Mutating a nanobody against a betaproteobacterial DUF4224 domain-containing protein

The surface that the nanobody covered on its target, a DUF4224 domain-containing protein from Betaproteobacteria, was largely helical, with leucines and valines lying among glutamates and arginines. All structures and outcomes described here were computed, so they are predictions of binding rather than measurements.

Target sequence: MSQTFLTQDEVRELTGRTKFKSQDHVLSVLGIEHKVRPDGSMIVLRAHVEQLLGCGTSKRPRSHEYEIDRSLM

Starting nanobody: ELQLVESGGGLVQAGGSLTVSCAASGRTEHIVIEAWSRQAPGKERELVAGIIANVMTRYADTVKGRFTISRDNAKNTLYLQMNSLKPEDTAMYYCAALLIEDDGYVEAYYYWGQGTQVTVSG

Predicted complex (target, then binder):
């Protein structure tokens, strides 16, 4: 089944977080575009999550020990 | 830190099957992405298959229907079952993982294994 947006269960699985503000933070650290509903929950396009798989293939791979700390950007 | 160790590569005849494994050890608490990539001589590294948490699984078009990625959560081991192998599948196969680490700051790290060679002869 293909859906445009991730379900709330999928957002919890992806971020490993249950609180909305924590989910927001992890999505930002992962570099995943998202929006916030009026109730605070995350709107995440499935296509944007798929781009995580492609970023290493379209760019030179990063070393196994370190990546730029996205939470500070 | 996370260590990734690939195994199971080797020489196989065209049309044959092979399973490669990637054992993860160390800090494995929040792995978001697990993937196999491959690099043939003279070519760029390309994604073969990837799992994003329990959200989605994706395959390169060149391997769909022939390769299956899977994970054993109890062993922290990622597998790639390769069927109907072709000479063009010959490459070094690399395991990769993206982790979220929270040591007061939430950070994302990519880790790569050293690779395992798969050679498919006609």
């Amino acid at each position: 089944m293909s859906q445009t947006f991730l379900t709330q269960d999928e957002v919890r699985e992806l971020t490993g977080r249950t609180k909305f503000k924590s989910q927001d933070h992890v999505l930002s650290v992962l570099g995943i575009e998202h929006k916030v509903r009026p109730d605070g929950s995350m709107i995440v396009l499935r296509a944007h999550v798929e781009q995580l798989l492609g970023c290493g293939t379209s760019k030179r791979p990063r070393s196994h020990e370190y990546e730029i700390d996205r939470s500070l950007m | 830190e996370l260590q990734l160790v690939e195994s199971g590569g080797g020489l196989v005849q065209a049309g044959g099957s092979l399973t490669v494994s990637c054992a993860a050890s160390g800090r494995t608490e929040h792995i978001v992405i697990e993937a196999w990539s491959r690099q043939a001589p003279g070519k760029e590294r390309e994604l073969v298959a990837g799992i994003i948490a329990n959200v989605m699984t994706r395959y390169a078009d060149t391997v769909k229907g022939r390769f299956t990625i899977s994970r054993d959560n109890a062993k922290n081991t990622l597998y790639l079952q390769m069927n109907s192998l072709k000479p063009e599948d010959t490459a070094m196969y690399y395991c990769a993982a993206l982790l979220i680490e929270d040591d007061g700051y939430v950070e994302a790290y990519y880790y790569w294994g050293q690779g395992t060679q798969v050679t498919v002869s006609g």

Residues were numbered sequentially along each chain, not by an antibody scheme. All mutations were in the nanobody, and each variant was made from, and compared with, the best design so far.

Val55→Ile + Ala108→Arg changed a CDR2 valine resting on target Leu6 and Glu10 and a CDR3 alanine grazing target Val29 and Leu30. The calculation disfavored the pair. In a shifted pose, Ile55 met target Glu10 and Leu14, while binder Arg58 lost its salt bridge to target Glu50. Arg108 lay near target Arg70, suggesting charge repulsion.

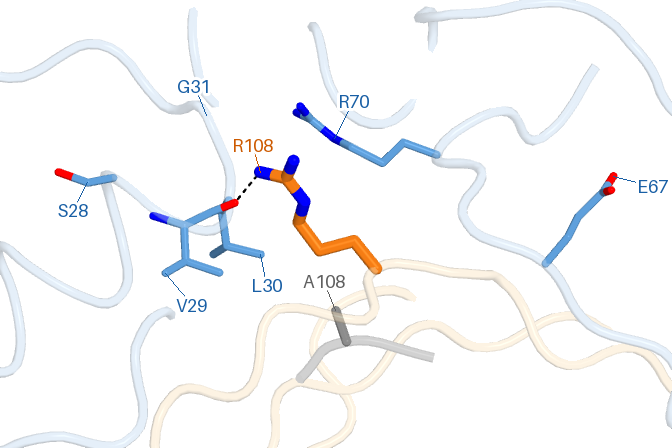
Ala108→Arg near target Val29, Leu30 and Arg70, with the old side chain gray, the new one orange and target residues blue. In every panel, a dashed line is a polar contact in that particular model; the description keeps to bonds found in a majority of the models.

Asp102→Phe + Tyr110→Glu replaced, in CDR3, the salt-bridge partner of target Arg17 and a tyrosine brushing target Leu52 and Cys55. This variant was strongly disfavored. It could not be placed reliably on the target, so no contacts were available to explain the result.

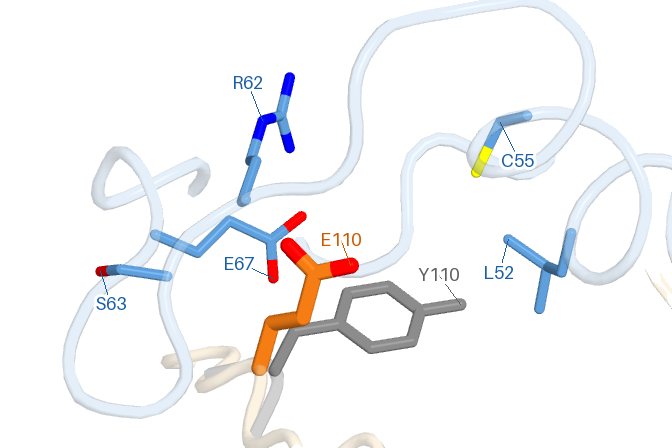
Tyr110→Glu beside target Leu52, Cys55 and Glu67.

In Gly50→Leu + Arg58→Leu + Ile100→Thr, the glycine had skimmed target Leu53, the arginine had lain against that leucine and paired with target Glu50, and the isoleucine had covered target Leu30. The calculation heavily disfavored the combination and gave no dependable pose. Losing both a charge pair and hydrophobic surface may have contributed.

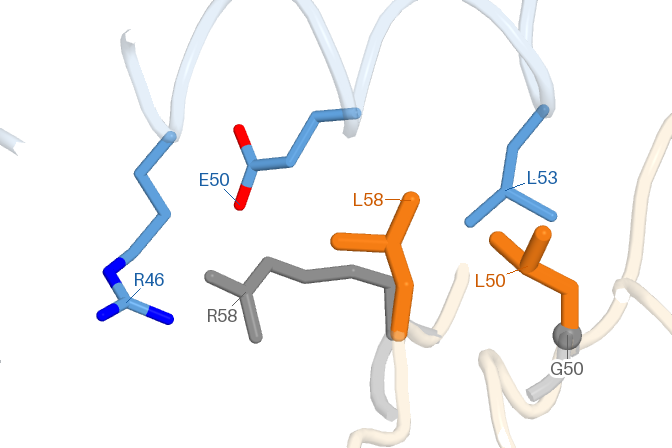
Gly50→Leu + Arg58→Leu with target Arg46, Glu50 and Leu53.

Ile52→Trp + Ile100→Leu altered the CDR2 contact with target Val49 and Leu53 and the CDR3 contact with target Leu30. It was disfavored by a wide margin, and its placement was uncertain. Both replacements were hydrophobic, so size or shape may have been the difficulty.

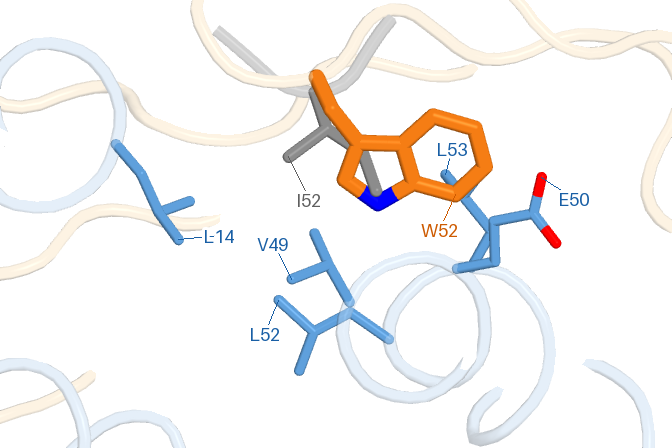
Ile52→Trp among target Leu14, Val49 and Leu53.

Ile52→Leu + Ile100→Trp + Asp102→Ala changed the same isoleucines along with the aspartate paired with target Arg17. The calculation strongly disfavored it, yielding no reliable complex. Disturbed packing was plausible, but could not be separated from the loss of charge.

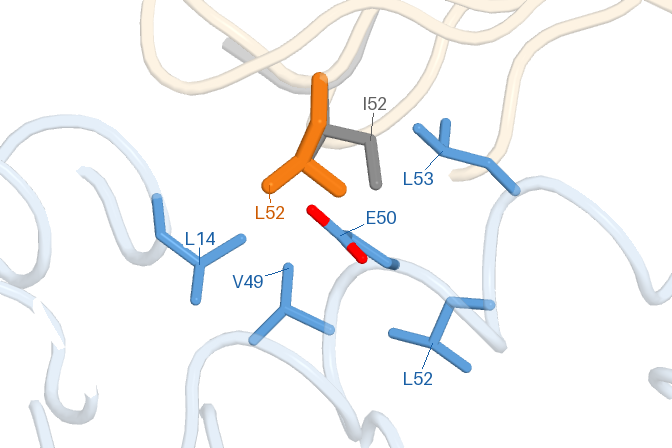
Ile52→Leu facing target Val49 and Leu53.

Ala53→Ser + Val55→Ile + Arg58→Lys lay within CDR2, where the alanine had grazed target Glu13 and Leu14, the valine had met target Leu6 and Glu10, and the arginine target Glu50 and Leu53. Favored by the calculation, it became the best design so far. The pose shifted, bringing binder Trp112 against target Gly56, but Ser53 and Lys58 kept their predecessors' contacts, including the salt bridge. Ile55 additionally reached target Leu14. Its extra carbon may have filled the hydrophobic patch better, although no mutation was tested alone.

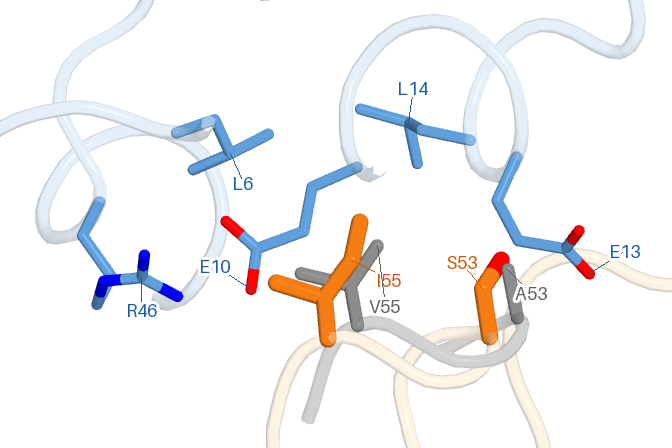
Ala53→Ser + Val55→Ile with target Leu6, Glu10, Glu13 and Leu14.

Ile33→Ala + Tyr110→Leu replaced a CDR1 isoleucine lying against target Leu52 and a tyrosine that now hydrogen-bonded to that leucine's backbone. The calculation favored this variant, and both mutations were carried forward. Ala33 only brushed target Leu53, and Leu110 had no lasting partner. However, the binder moved, giving up the Trp112 contact and setting its Val32 on target Leu30 and its Ile52 and Leu98 on target Leu52. The smaller side chains may have let neighboring hydrophobic residues settle closer.

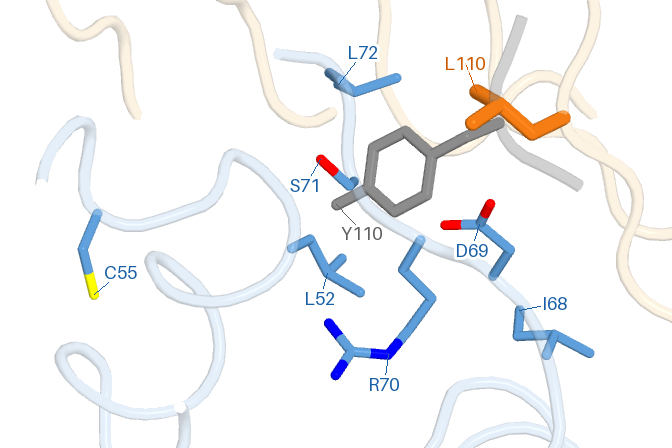
Tyr110→Leu near target Leu52, Cys55 and Leu72.

Ser53→Ala + Ala108→Arg affected light contacts with target Glu13 and Leu14 and with target Val29 and Leu30, respectively. It was heavily disfavored, with no trustworthy pose. Since alanine at position 53 had been tolerated in the starting design, a long, charged arginine beside a nonpolar patch seemed the likelier cause.

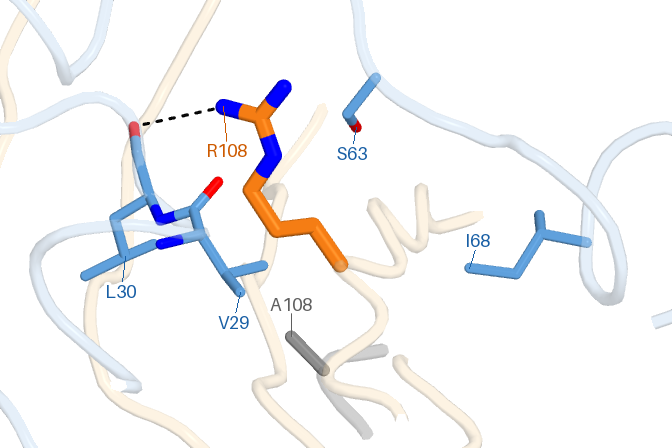
Ala108→Arg beside target Val29 and Leu30.

Glu107→Arg + Leu110→Tyr exchanged a glutamate that just reached target Val29 and a leucine without a steady partner. The calculation neither favored nor disfavored the pair, which was not kept. Arg107 lay against target Glu67 and Tyr110 against target Tyr66, but the altered pose drew binder Val32 off target Leu30, perhaps cancelling the gains.

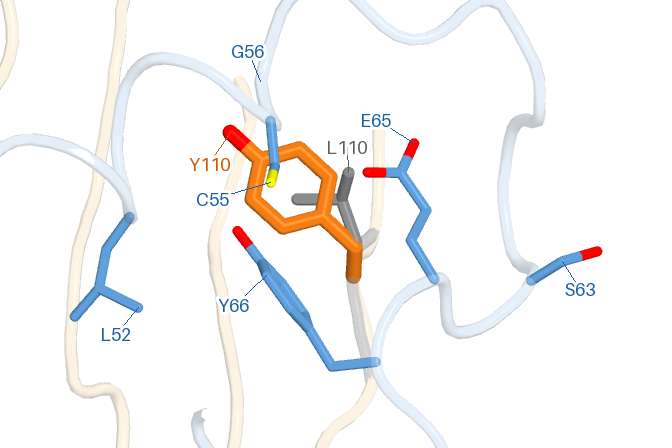
Leu110→Tyr with target Leu52, Glu65 and Tyr66.

Glu107→Met + Leu110→Asn changed the same glutamate near target Val29 and the same unpartnered leucine. This pair was strongly disfavored. Neither new side chain held a contact, and in the shifted pose binder His30 lost its hold on target Leu14 and Thr15, while binder Ile52 left target Val49. These losses apparently outweighed new contacts made elsewhere with target Leu14 and Leu53.

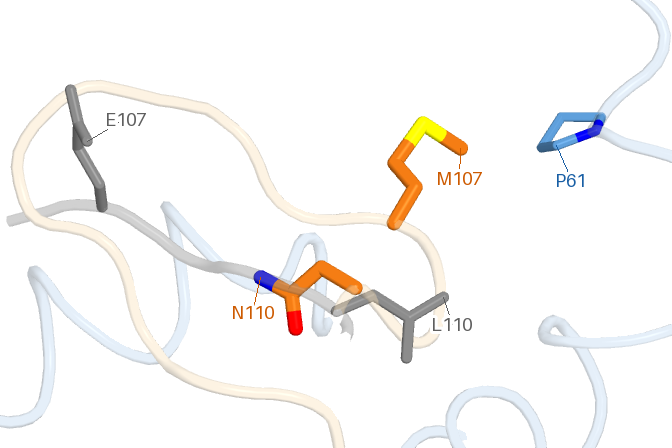
Glu107→Met + Leu110→Asn with target Pro61.

Ala35→Phe + Ser53→Tyr put aromatic rings in place of a CDR1 alanine with no stable contact and the serine skimming target Glu13 and Leu14. The calculation sharply disfavored the variant and left its position unresolved. There may have been too little room for one or both rings.

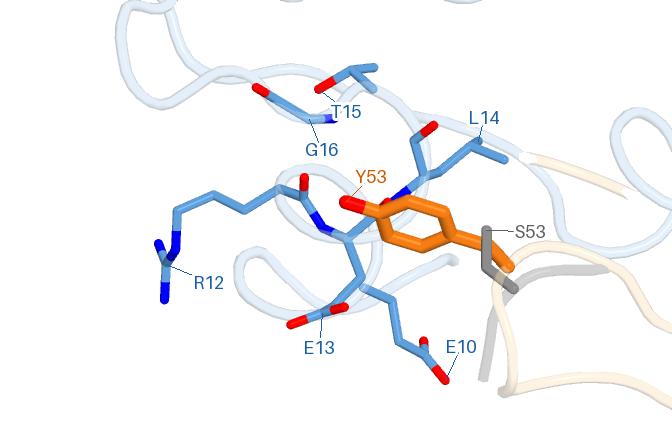
Ser53→Tyr near target Glu13 and Leu14.

Ile52→Leu + Ala108→Arg changed the isoleucine seated on target Val49, Leu52 and Leu53 and the alanine bordering target Val29 and Leu30. It was greatly disfavored, and no convincing pose emerged. Each mutation had appeared only in disfavored variants, so altered branching, added charge or both could have been responsible.

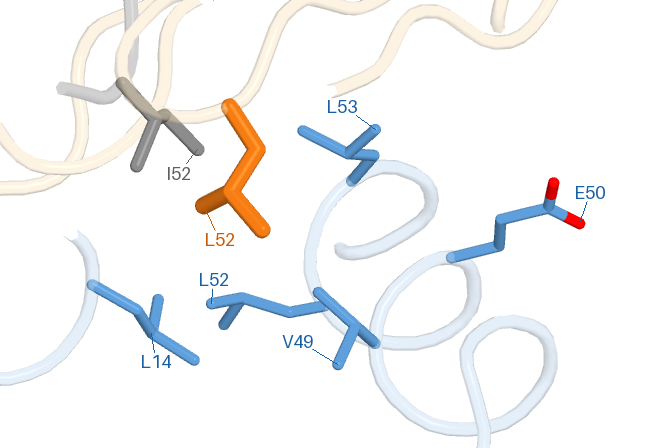
Ile52→Leu against target Val49, Leu52 and Leu53.

Ile52→Trp + Lys58→Tyr replaced that same isoleucine and the lysine touching target Glu50 and Leu53. The calculation disfavored it by a large margin, without a reliable placement. Tyrosine could not supply the salt bridge, and tryptophan may have crowded the helix.

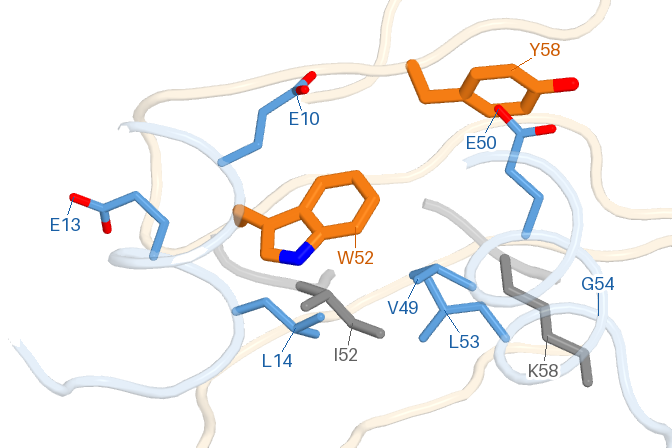
Ile52→Trp + Lys58→Tyr with target Val49, Glu50 and Leu53.

In Val32→Leu + Met56→His, the valine had rested on target Leu30 and the methionine across target Arg46, Val49 and Glu50. The variant was strongly disfavored and its pose uncertain. A polar ring may have substituted poorly for flexible methionine, though the larger leucine could also have interfered.

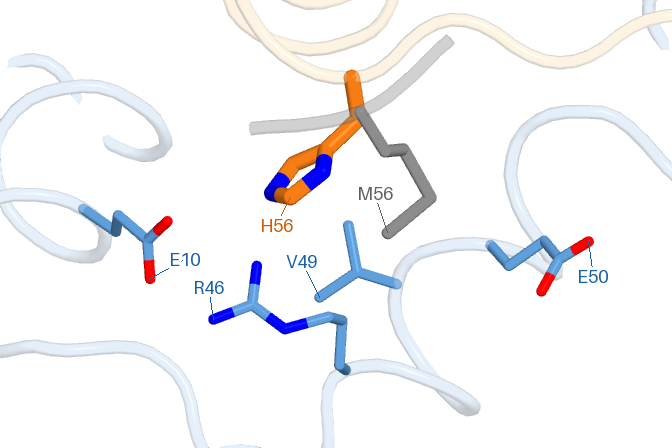
Met56→His beside target Arg46, Val49 and Glu50.

Lys58→Asn + Leu110→Val shortened the lysine paired with target Glu50 and a leucine lacking a regular contact. The calculation heavily disfavored the pair and settled on no clear arrangement. The likeliest explanation was that short, neutral asparagine could preserve neither the salt bridge nor the packing against target Leu53.

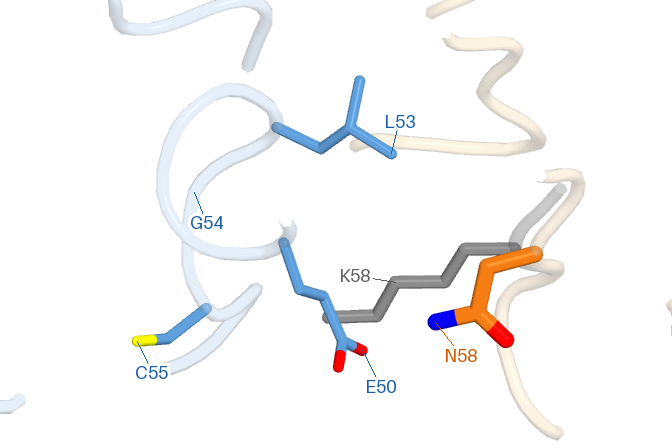
Lys58→Asn facing target Glu50 and Leu53.

Ile55→Arg + Leu98→Val + Glu107→Trp replaced the isoleucine on target Leu6, Glu10 and Leu14, the leucine on target Leu30 and Leu52, and the glutamate grazing target Val29. It was sharply disfavored, with no dependable complex. Charge in a leucine-lined site and shorter reach at position 98 were both possible causes, as was the added bulk.

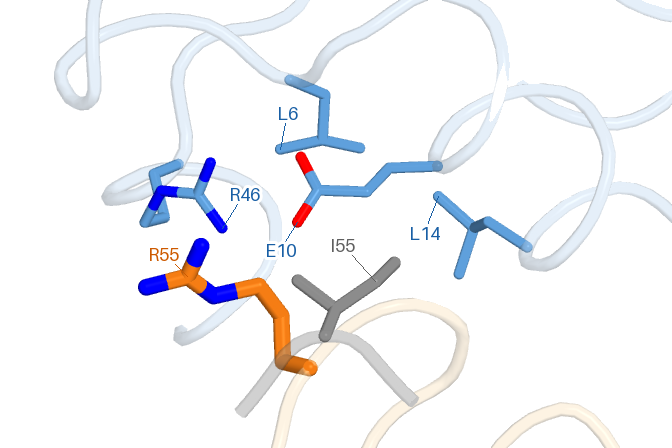
Ile55→Arg among target Leu6, Glu10 and Leu14.

Thr28→Gly + Leu99→Thr changed residues in CDR1 and CDR3 that had no steady contact with the target. The calculation favored the variant, and it became the best design so far. The new residues also lacked partners, but binder Ile100 gained target Val29, while binder Asp102 lost its salt bridge to target Arg17. The contacts did not clearly explain the gain, which may have reflected loop conformation.

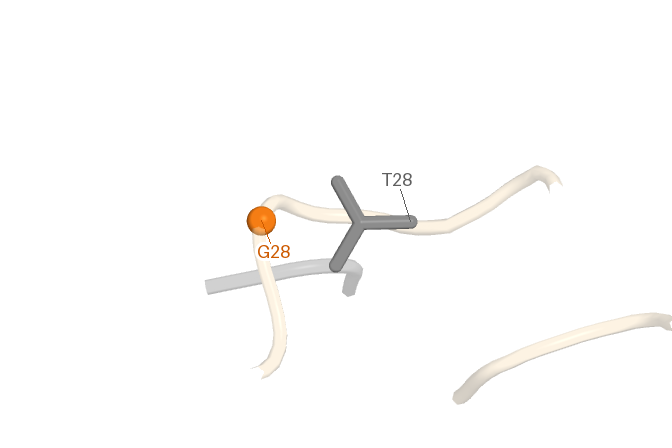
Thr28→Gly, with no target residue close enough to be drawn.

The best design overall thus carried Thr28→Gly + Ile33→Ala + Ala53→Ser + Val55→Ile + Arg58→Lys + Leu99→Thr + Tyr110→Leu. It was strongly favored over the start, and its interface was predicted with confidence.

Final nanobody: ELQLVESGGGLVQAGGSLTVSCAASGRGEHIVAEAWSRQAPGKERELVAGIISNIMTKYADTVKGRFTISRDNAKNTLYLQMNSLKPEDTAMYYCAALTIEDDGYVEAYLYWGQGTQVTVSG

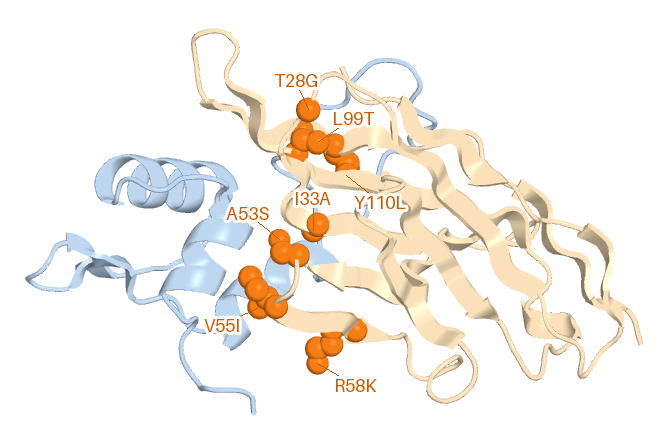
The final complex, with the target pale blue, the binder pale orange and side chains differing from the start as orange spheres.

Taken together, the predictions favored a binder that covered the target's helices with medium-sized hydrophobic side chains. In CDR2, these were Ile52 on target Val49, Leu52 and Leu53, Ile55 on target Leu6 and Leu14, and Met56 across target Arg46, Val49 and Glu50, accompanied by a long, positive residue at position 58 to pair with target Glu50. Binder Val32, Leu98 and Ile100 gathered around target Leu30, and binder His30 hydrogen-bonded to the backbone of target Glu13, Leu14 and Gly16. Binder Ala35, Leu47, Tyr109 and Trp112 met the target's C-terminal stretch, while the salt bridge to target Arg17 appeared dispensable.

The predictions also favored reducing positions 33 and 110 together to alanine and leucine. They disfavored variants with arginine at 55 or 108, a neutral residue at 58, aromatic rings at 35 and 53, or replacements for the isoleucines at 52 and 100. Because mutations always came in combination, these preferences remained inferences about each position.